Student: The target is a JAB domain-containing protein from Candidatus Heimdallarchaeota archaeon.

Target sequence: MSSSLTPRTKFSIHSFRKSFEQAYLISLFYLVIMLDVDRFILPRTFLSILIEHAQKSAPNESVAIISGVIQDRTAITKQVFTPNNVDQSTVSFTVDPHTLLAIYNAIEEAEQQLIGIFHTHPAPPYPSGTDRRFMEVNPYVWLISSTANPEKVKGFLLQKDGSLKEIELLIQNKRE

Starting minibinder: DLAKFWQGLVNLRVYPAYVKYMKKEGFSDEVLEEYKQLYLELEKDPNITSEELSEAFDKFIEEKRNQ

Here is the predicted structure of the unmutated complex.
Amino acid sequence: MSSSLTPRTKFSIHSFRKSFEQAYLISLFYLVIMLDVDRFILPRTFLSILIEHAQKSAPNESVAIISGVIQDRTAITKQVFTPNNVDQSTVSFTVDPHTLLAIYNAIEEAEQQLIGIFHTHPAPPYPSGTDRRFMEVNPYVWLISSTANPEKVKGFLLQKDGSLKEIELLIQNKRE
Amino acid sequence: DLAKFWQGLVNLRVYPAYVKYMKKEGFSDEVLEEYKQLYLELEKDPNITSEELSEAFDKFIEEKRNQ
């Protein structure tokens, strides 16, 4: 009954159903899996897509979703998604739920998982206090850059003890 | 402010669990499509919680079993 349950899921033991749905809902609660990796491989072609997306959004914050596979403590990028802000606003960012669902289906069909989130803001490339709160409920590698210099990307993974682990970001080139 | 986007990602983790459950229980493709439309409608509320989604989905399943 500790306070550790409050900021992450809004679930409490009193809100679980009593039937077989209760057992099913409990399993949903425990399916949140934190990644445990040391390295993140990002092909340069995908980095270019992320930078272009950030430049189109600047000076506004931007986000992108990265999927792939994990092998030998290494997150390996396979797909990048750059959803648009349907609010067309500098104060709020909303992605159309149809777009989010399409992204989920693309990841599922490719037999991949969400491994990273790309995020830019007008501050140094380091998670803000606000970012850290959302890393708790979105426990993927956060690739962060500054809107002032989006090519300088750093990767972070929030640890269970609340500390940040900087991830080795490996930018891969391919010969033509 | 990206709060709506971050919450949308959390809520998206709930969606596939219910799809997997309904497929296992033998619900038709038509019911799965109705579930998808319910999810999309509920996600218009930027403040919806995963608990509120789960309650709505449990009610949806109960209603479909009585048909």

Tutor: Every structure and binding effect we discuss is computed, and none is measured.

Student: What does P16->I do in the binder's first helix?

Tutor: The modelled interface improves greatly. Both side chains rest against the target's Y104, but isoleucine offers more hydrophobic surface and restores the backbone NH that proline lacks, which probably steadies the helix. The binder also shifts: its L2 and Y39 gain contact with the target's H119 and P97, while its W6 and L12 lose the target's V63 and Y104. The benefit may therefore extend beyond position 16. This design becomes the parent.

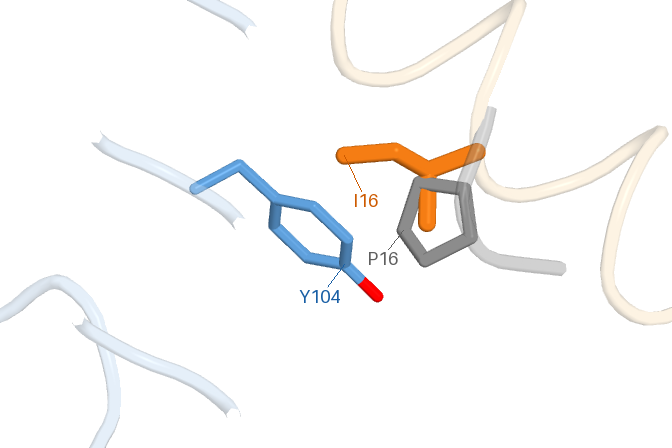
P16->I beside the target's Y104, with the old side chain gray, the new one orange and target residues blue. Each close-up shows one of several predicted models, with close polar atoms joined by dashes; the text follows the consensus of the predictions, so the two can differ.

Student: Next is L40->F, in the second helix.

Tutor: Predicted affinity increases. Leucine and phenylalanine both meet P97, H98 and L101 on a target helix. Since the partners are the same, I infer that the larger ring covers them more fully. The parent now carries P16->I/L40->F.

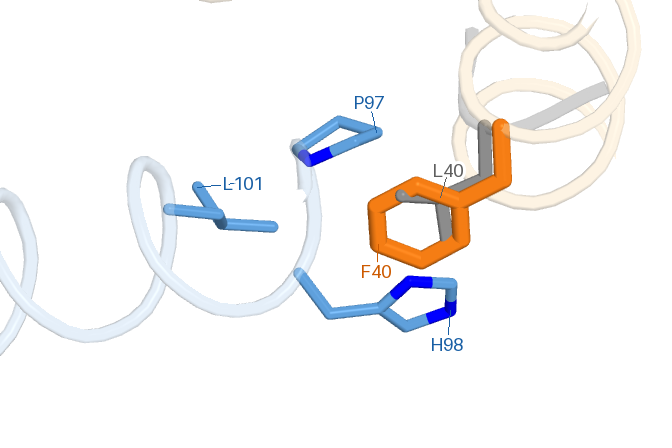
L40->F with the target's P97, H98 and L101.

Student: What about A3->E, near the start of the first helix?

Tutor: Computed binding stays about level. Alanine touches the target's F134; glutamate keeps that contact, reaches the target's T130 and forms a salt bridge with its R133. The charge pair may gain little over having both groups in water. The parent keeps A3.

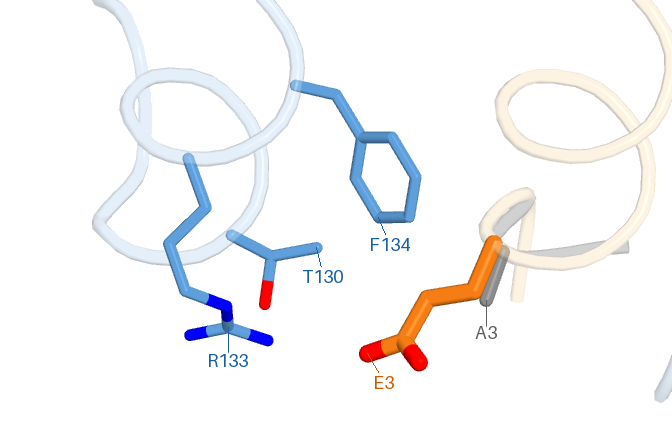
A3->E with the target's T130, R133 and F134.

Student: And Q7->N, a turn further along?

Tutor: Predicted affinity hardly moves. Glutamine lies against the target's F134, which the shorter asparagine only grazes, and the binder's L9 settles against the target's N138. Close contact from position 7 seems dispensable, but Q7 stays.

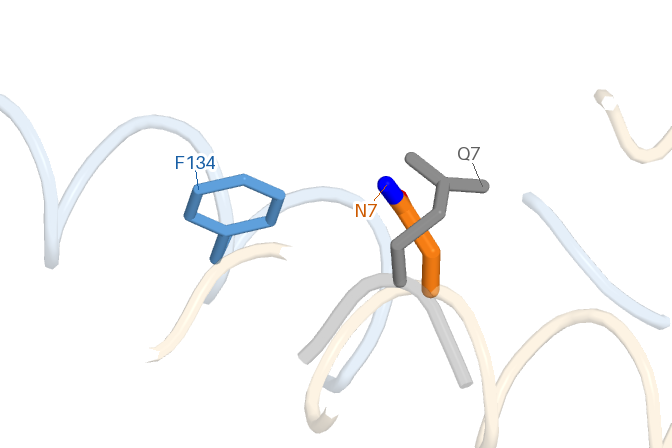
Q7->N beside the target's F134.

Student: How does F40->M compare with the parent?

Tutor: The modelled interface is about as good. Methionine keeps the target's P97 and H98 but loses its L101. A long, flexible hydrophobic chain apparently can stand in for the ring. With no clear gain, F40 remains.

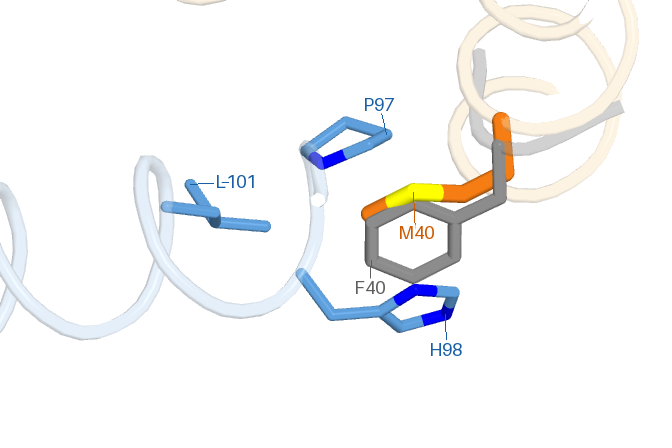
F40->M with the target's P97, H98 and L101.

Student: What happens with D58->V, in the third helix?

Tutor: Computed binding is essentially unchanged. Aspartate's salt bridge with the target's R17 disappears, and valine merely brushes the target's F20, which the binder's Y21 no longer contacts. The bridge seems to contribute little. The parent is kept.

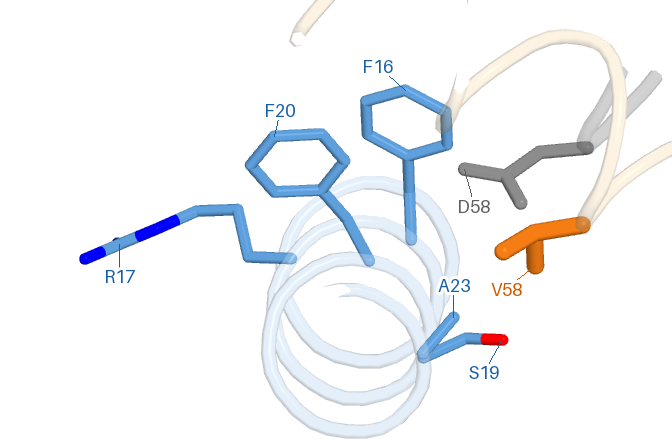
D58->V with nearby target residues, including R17 and F20.

Student: And if we take F40->T?

Tutor: That is predicted to impair binding. Threonine still meets the target's P97 and H98, while the target's L101 loses position 40 and gains the binder's Y39. Methionine loses L101 without a penalty, so that loss alone is no explanation. More likely, threonine is too small and polar to cover this patch, and its branching suits a helix less well. We keep F40.

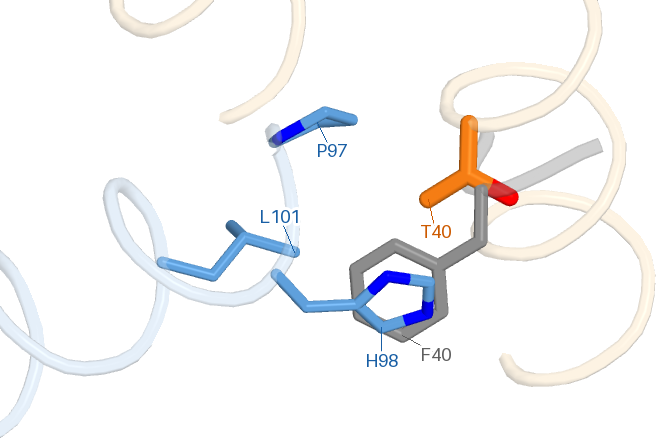
F40->T with the target's P97, H98 and L101.

Student: What does D1->S do at the binder's N-terminus?

Tutor: It leaves predicted affinity much the same. The backbone hydrogen bond to the target's F93 persists, while one to the target's E61 gives way to one with V91. Elsewhere, the binder's Y21 trades the target's F20 for E21 and L25, its R65 pairs with that same E21, and its W6 loses the target's H119. Position 1 binds through its backbone, which may explain the tolerance. D1 stays.

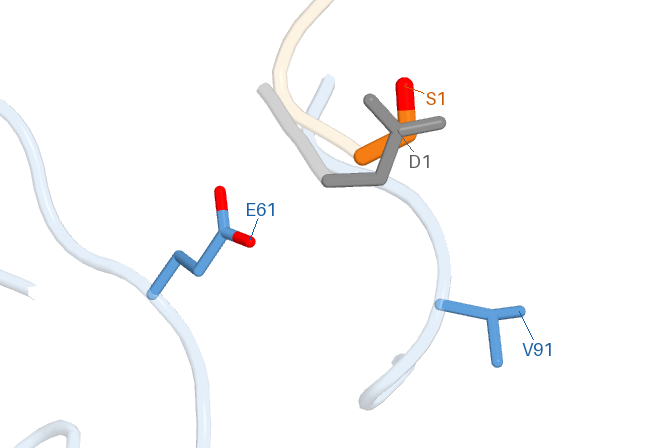
D1->S with the target's E61 and V91.

Student: Then V14->K, in the first helix?

Tutor: Computed binding goes neither up nor down appreciably. Valine touches the target's F29, whereas lysine lies against the neighbouring Y30. Its hydrocarbon stem may be exchanging one aromatic partner for another. The parent retains V14.

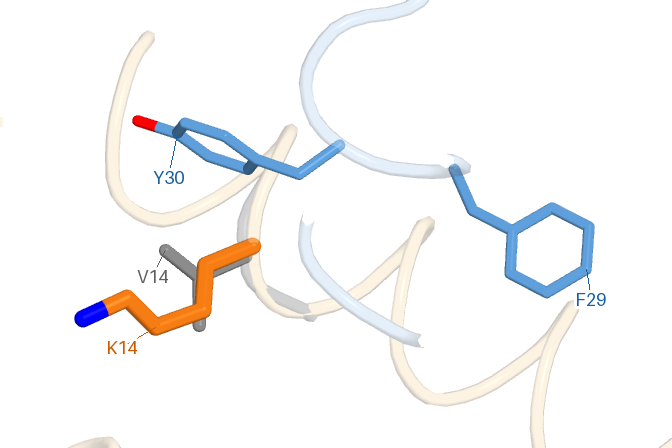
V14->K with the target's F29 and Y30.

Student: How about L9->K, in the same helix?

Tutor: The modelled interface deteriorates sharply, and the binder can no longer be placed reliably. Leucine makes only light contact with the target's I65, L100, I117 and N138, but those surroundings are mostly hydrophobic. Lysine would presumably bury a charge there without a partner. Light contacts need not mean a permissive position, and L9 stays.

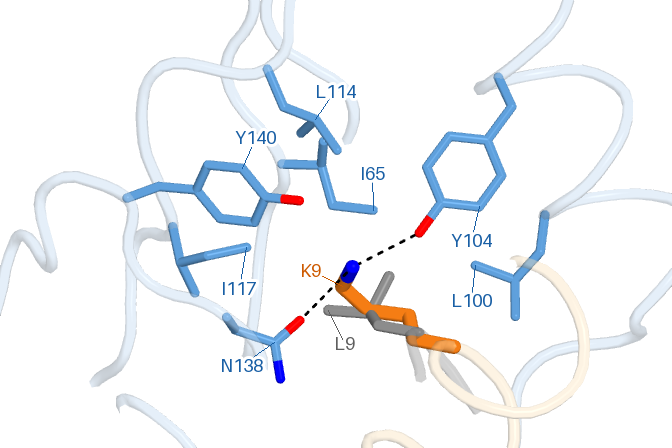
L9->K with surrounding target residues, including I65, L100, I117 and N138.

Student: What comes of K20->L, later in that helix?

Tutor: Predicted affinity holds roughly steady. Lysine skims the target's Y24 and Y104, and leucine just skims its L28. The binder's Y21 moves from the target's F20 to L25, and its R65 forms a salt bridge with the target's E21. Position 20 looks too peripheral for extra hydrophobicity to matter, so the change is dropped.

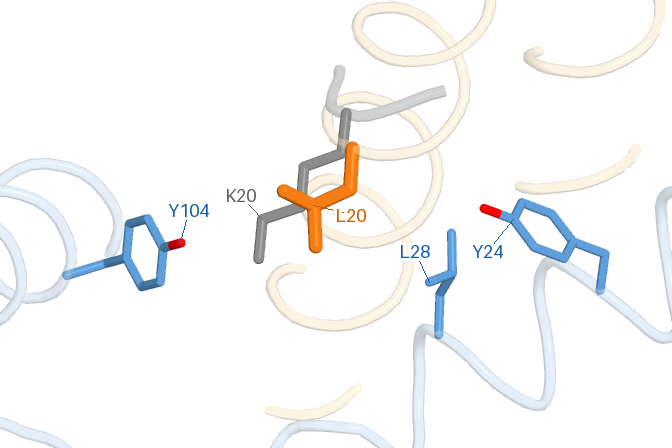
K20->L with the target's Y24, L28 and Y104.

Student: This round has Y15->D, also in the first helix.

Tutor: Computed binding goes down steeply, with no dependable model of the bound arrangement. Tyrosine rests on the target's L101. Aspartate removes the ring and would bring a charge toward that hydrophobic side chain, and it is also a poor helix former. Any of these could contribute. The parent keeps Y15.

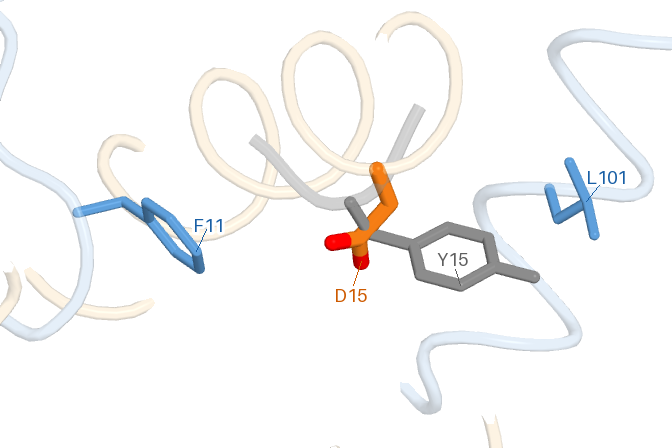
Y15->D with the target's F11 and L101.

Student: What about A3->L?

Tutor: The modelled interface shows no real difference. Leucine keeps alanine's contact with the target's F134 and adds its T130. Neither glutamate nor leucine helps, which suggests an edge position with room to spare and little to gain. Alanine remains.

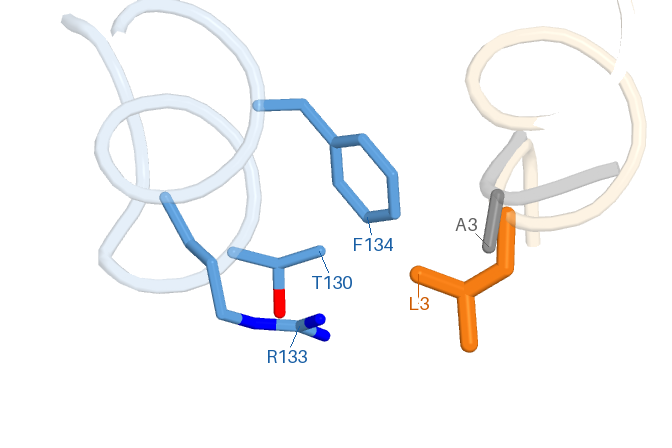
A3->L with the target's T130, R133 and F134.

Student: And Y15->F?

Tutor: Predicted affinity is comparable to the parent's. Phenylalanine sits against the target's L101 just as tyrosine does. Taken with the aspartate result, this suggests that the hydrophobic ring matters and the hydroxyl is optional. The change is not carried forward.

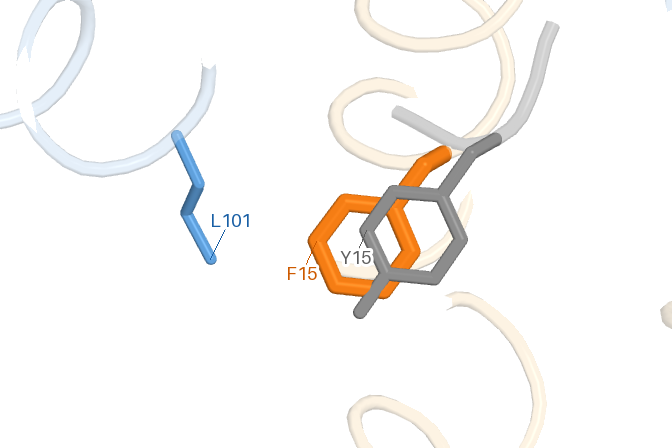
Y15->F beside the target's L101.

Student: What does W6->R do in the first helix?

Tutor: Computed binding is little affected. Tryptophan nestles among the target's I117, H119, F134 and W142. Arginine keeps F134, meets the target's V137 and R133 despite the latter's like charge, and hydrogen-bonds to N138 through a backbone group. The binder repositions, bringing its L2, K4 and F5 against the target's W142, T94 and I117, while its L2 and A3 lose the target's E61 and F134. Neighbours may be filling in for tryptophan, though the contacts don't fully explain the tolerance. W6 stays.

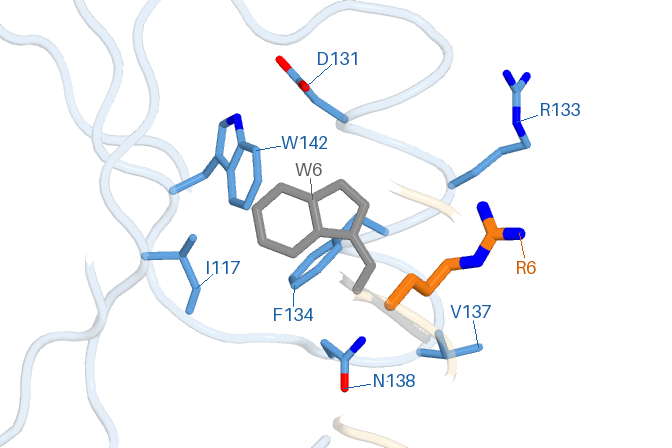
W6->R with nearby target residues, including I117, R133, F134, V137, N138 and W142.

Student: How does K36->V fare in the second helix?

Tutor: Predicted affinity decreases. Lysine reaches the target's L101, whereas valine makes no lasting contact with the target, and the binder's L9 drawing closer to the target's N138 does not make up the difference. Lysine's long hydrocarbon stem probably supplies reach that valine lacks. The parent keeps K36.

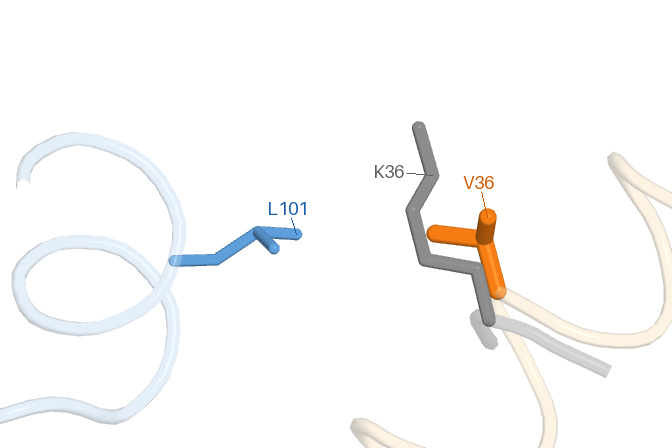
K36->V beside the target's L101.

Student: And K4->R, early in the first helix?

Tutor: The modelled interface comes out about even. Lysine touches the target's S92; arginine instead forms a salt bridge with D87 and a hydrogen bond with T94, all in a target loop. The binder's Y21 also loses the target's F20. The new polar bonds may simply replace bonds to water. K4 is retained.

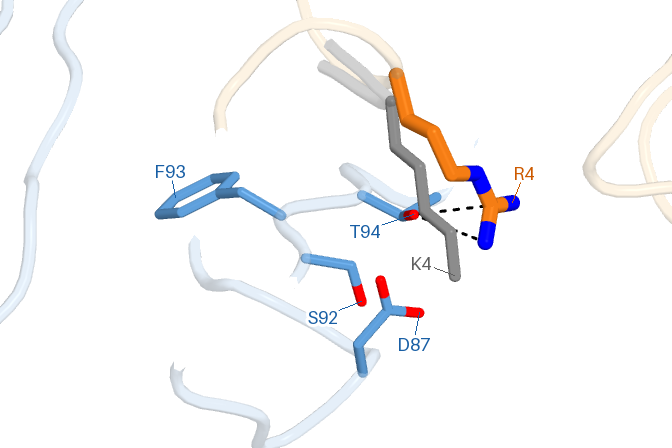
K4->R with the target's D87, S92, F93 and T94.

Student: Which design is best overall?

Tutor: The one carrying P16->I/L40->F. Its predicted binding is far better than the starting design's, and its interface is modelled with confidence.

Final sequence: DLAKFWQGLVNLRVYIAYVKYMKKEGFSDEVLEEYKQLYFELEKDPNITSEELSEAFDKFIEEKRNQ

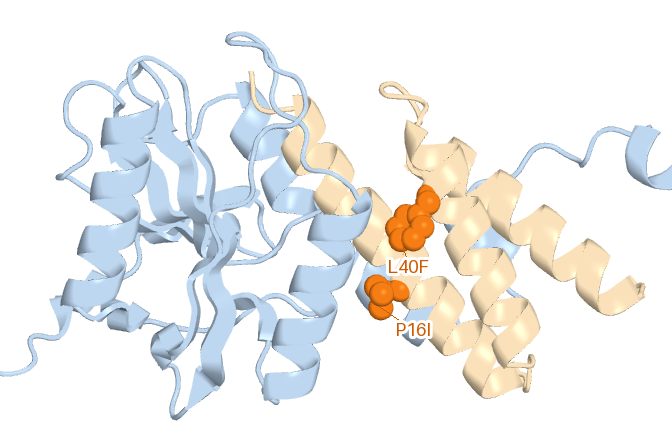
The final complex, with the target pale blue, the binder pale orange and the side chains that differ from the start as orange spheres.

Student: What does this target want from a binder?

Tutor: The predictions favor hydrophobic cover for the target helix bearing P97, H98, L101 and Y104. On the binder, that means isoleucine rather than proline at 16, an aromatic ring at 15, phenylalanine or methionine at 40, and a long side chain such as lysine at 36. They also favor leucine over lysine at 9, facing the target's I65, L100 and I117.

In the model, the binder's L2, F5 and W6 cover the target's strands, its N-terminal backbone bonds to the target's F93, and its R13 bonds to the target's V137, N138 and Y140. Of these side chains only W6 is varied, and it tolerates arginine.

The predictions argue against lysine at binder position 9, aspartate at 15, and short, branched side chains at 36 or 40. Adding salt bridges from positions 3 or 4, or removing the one from 58, makes little difference to computed binding.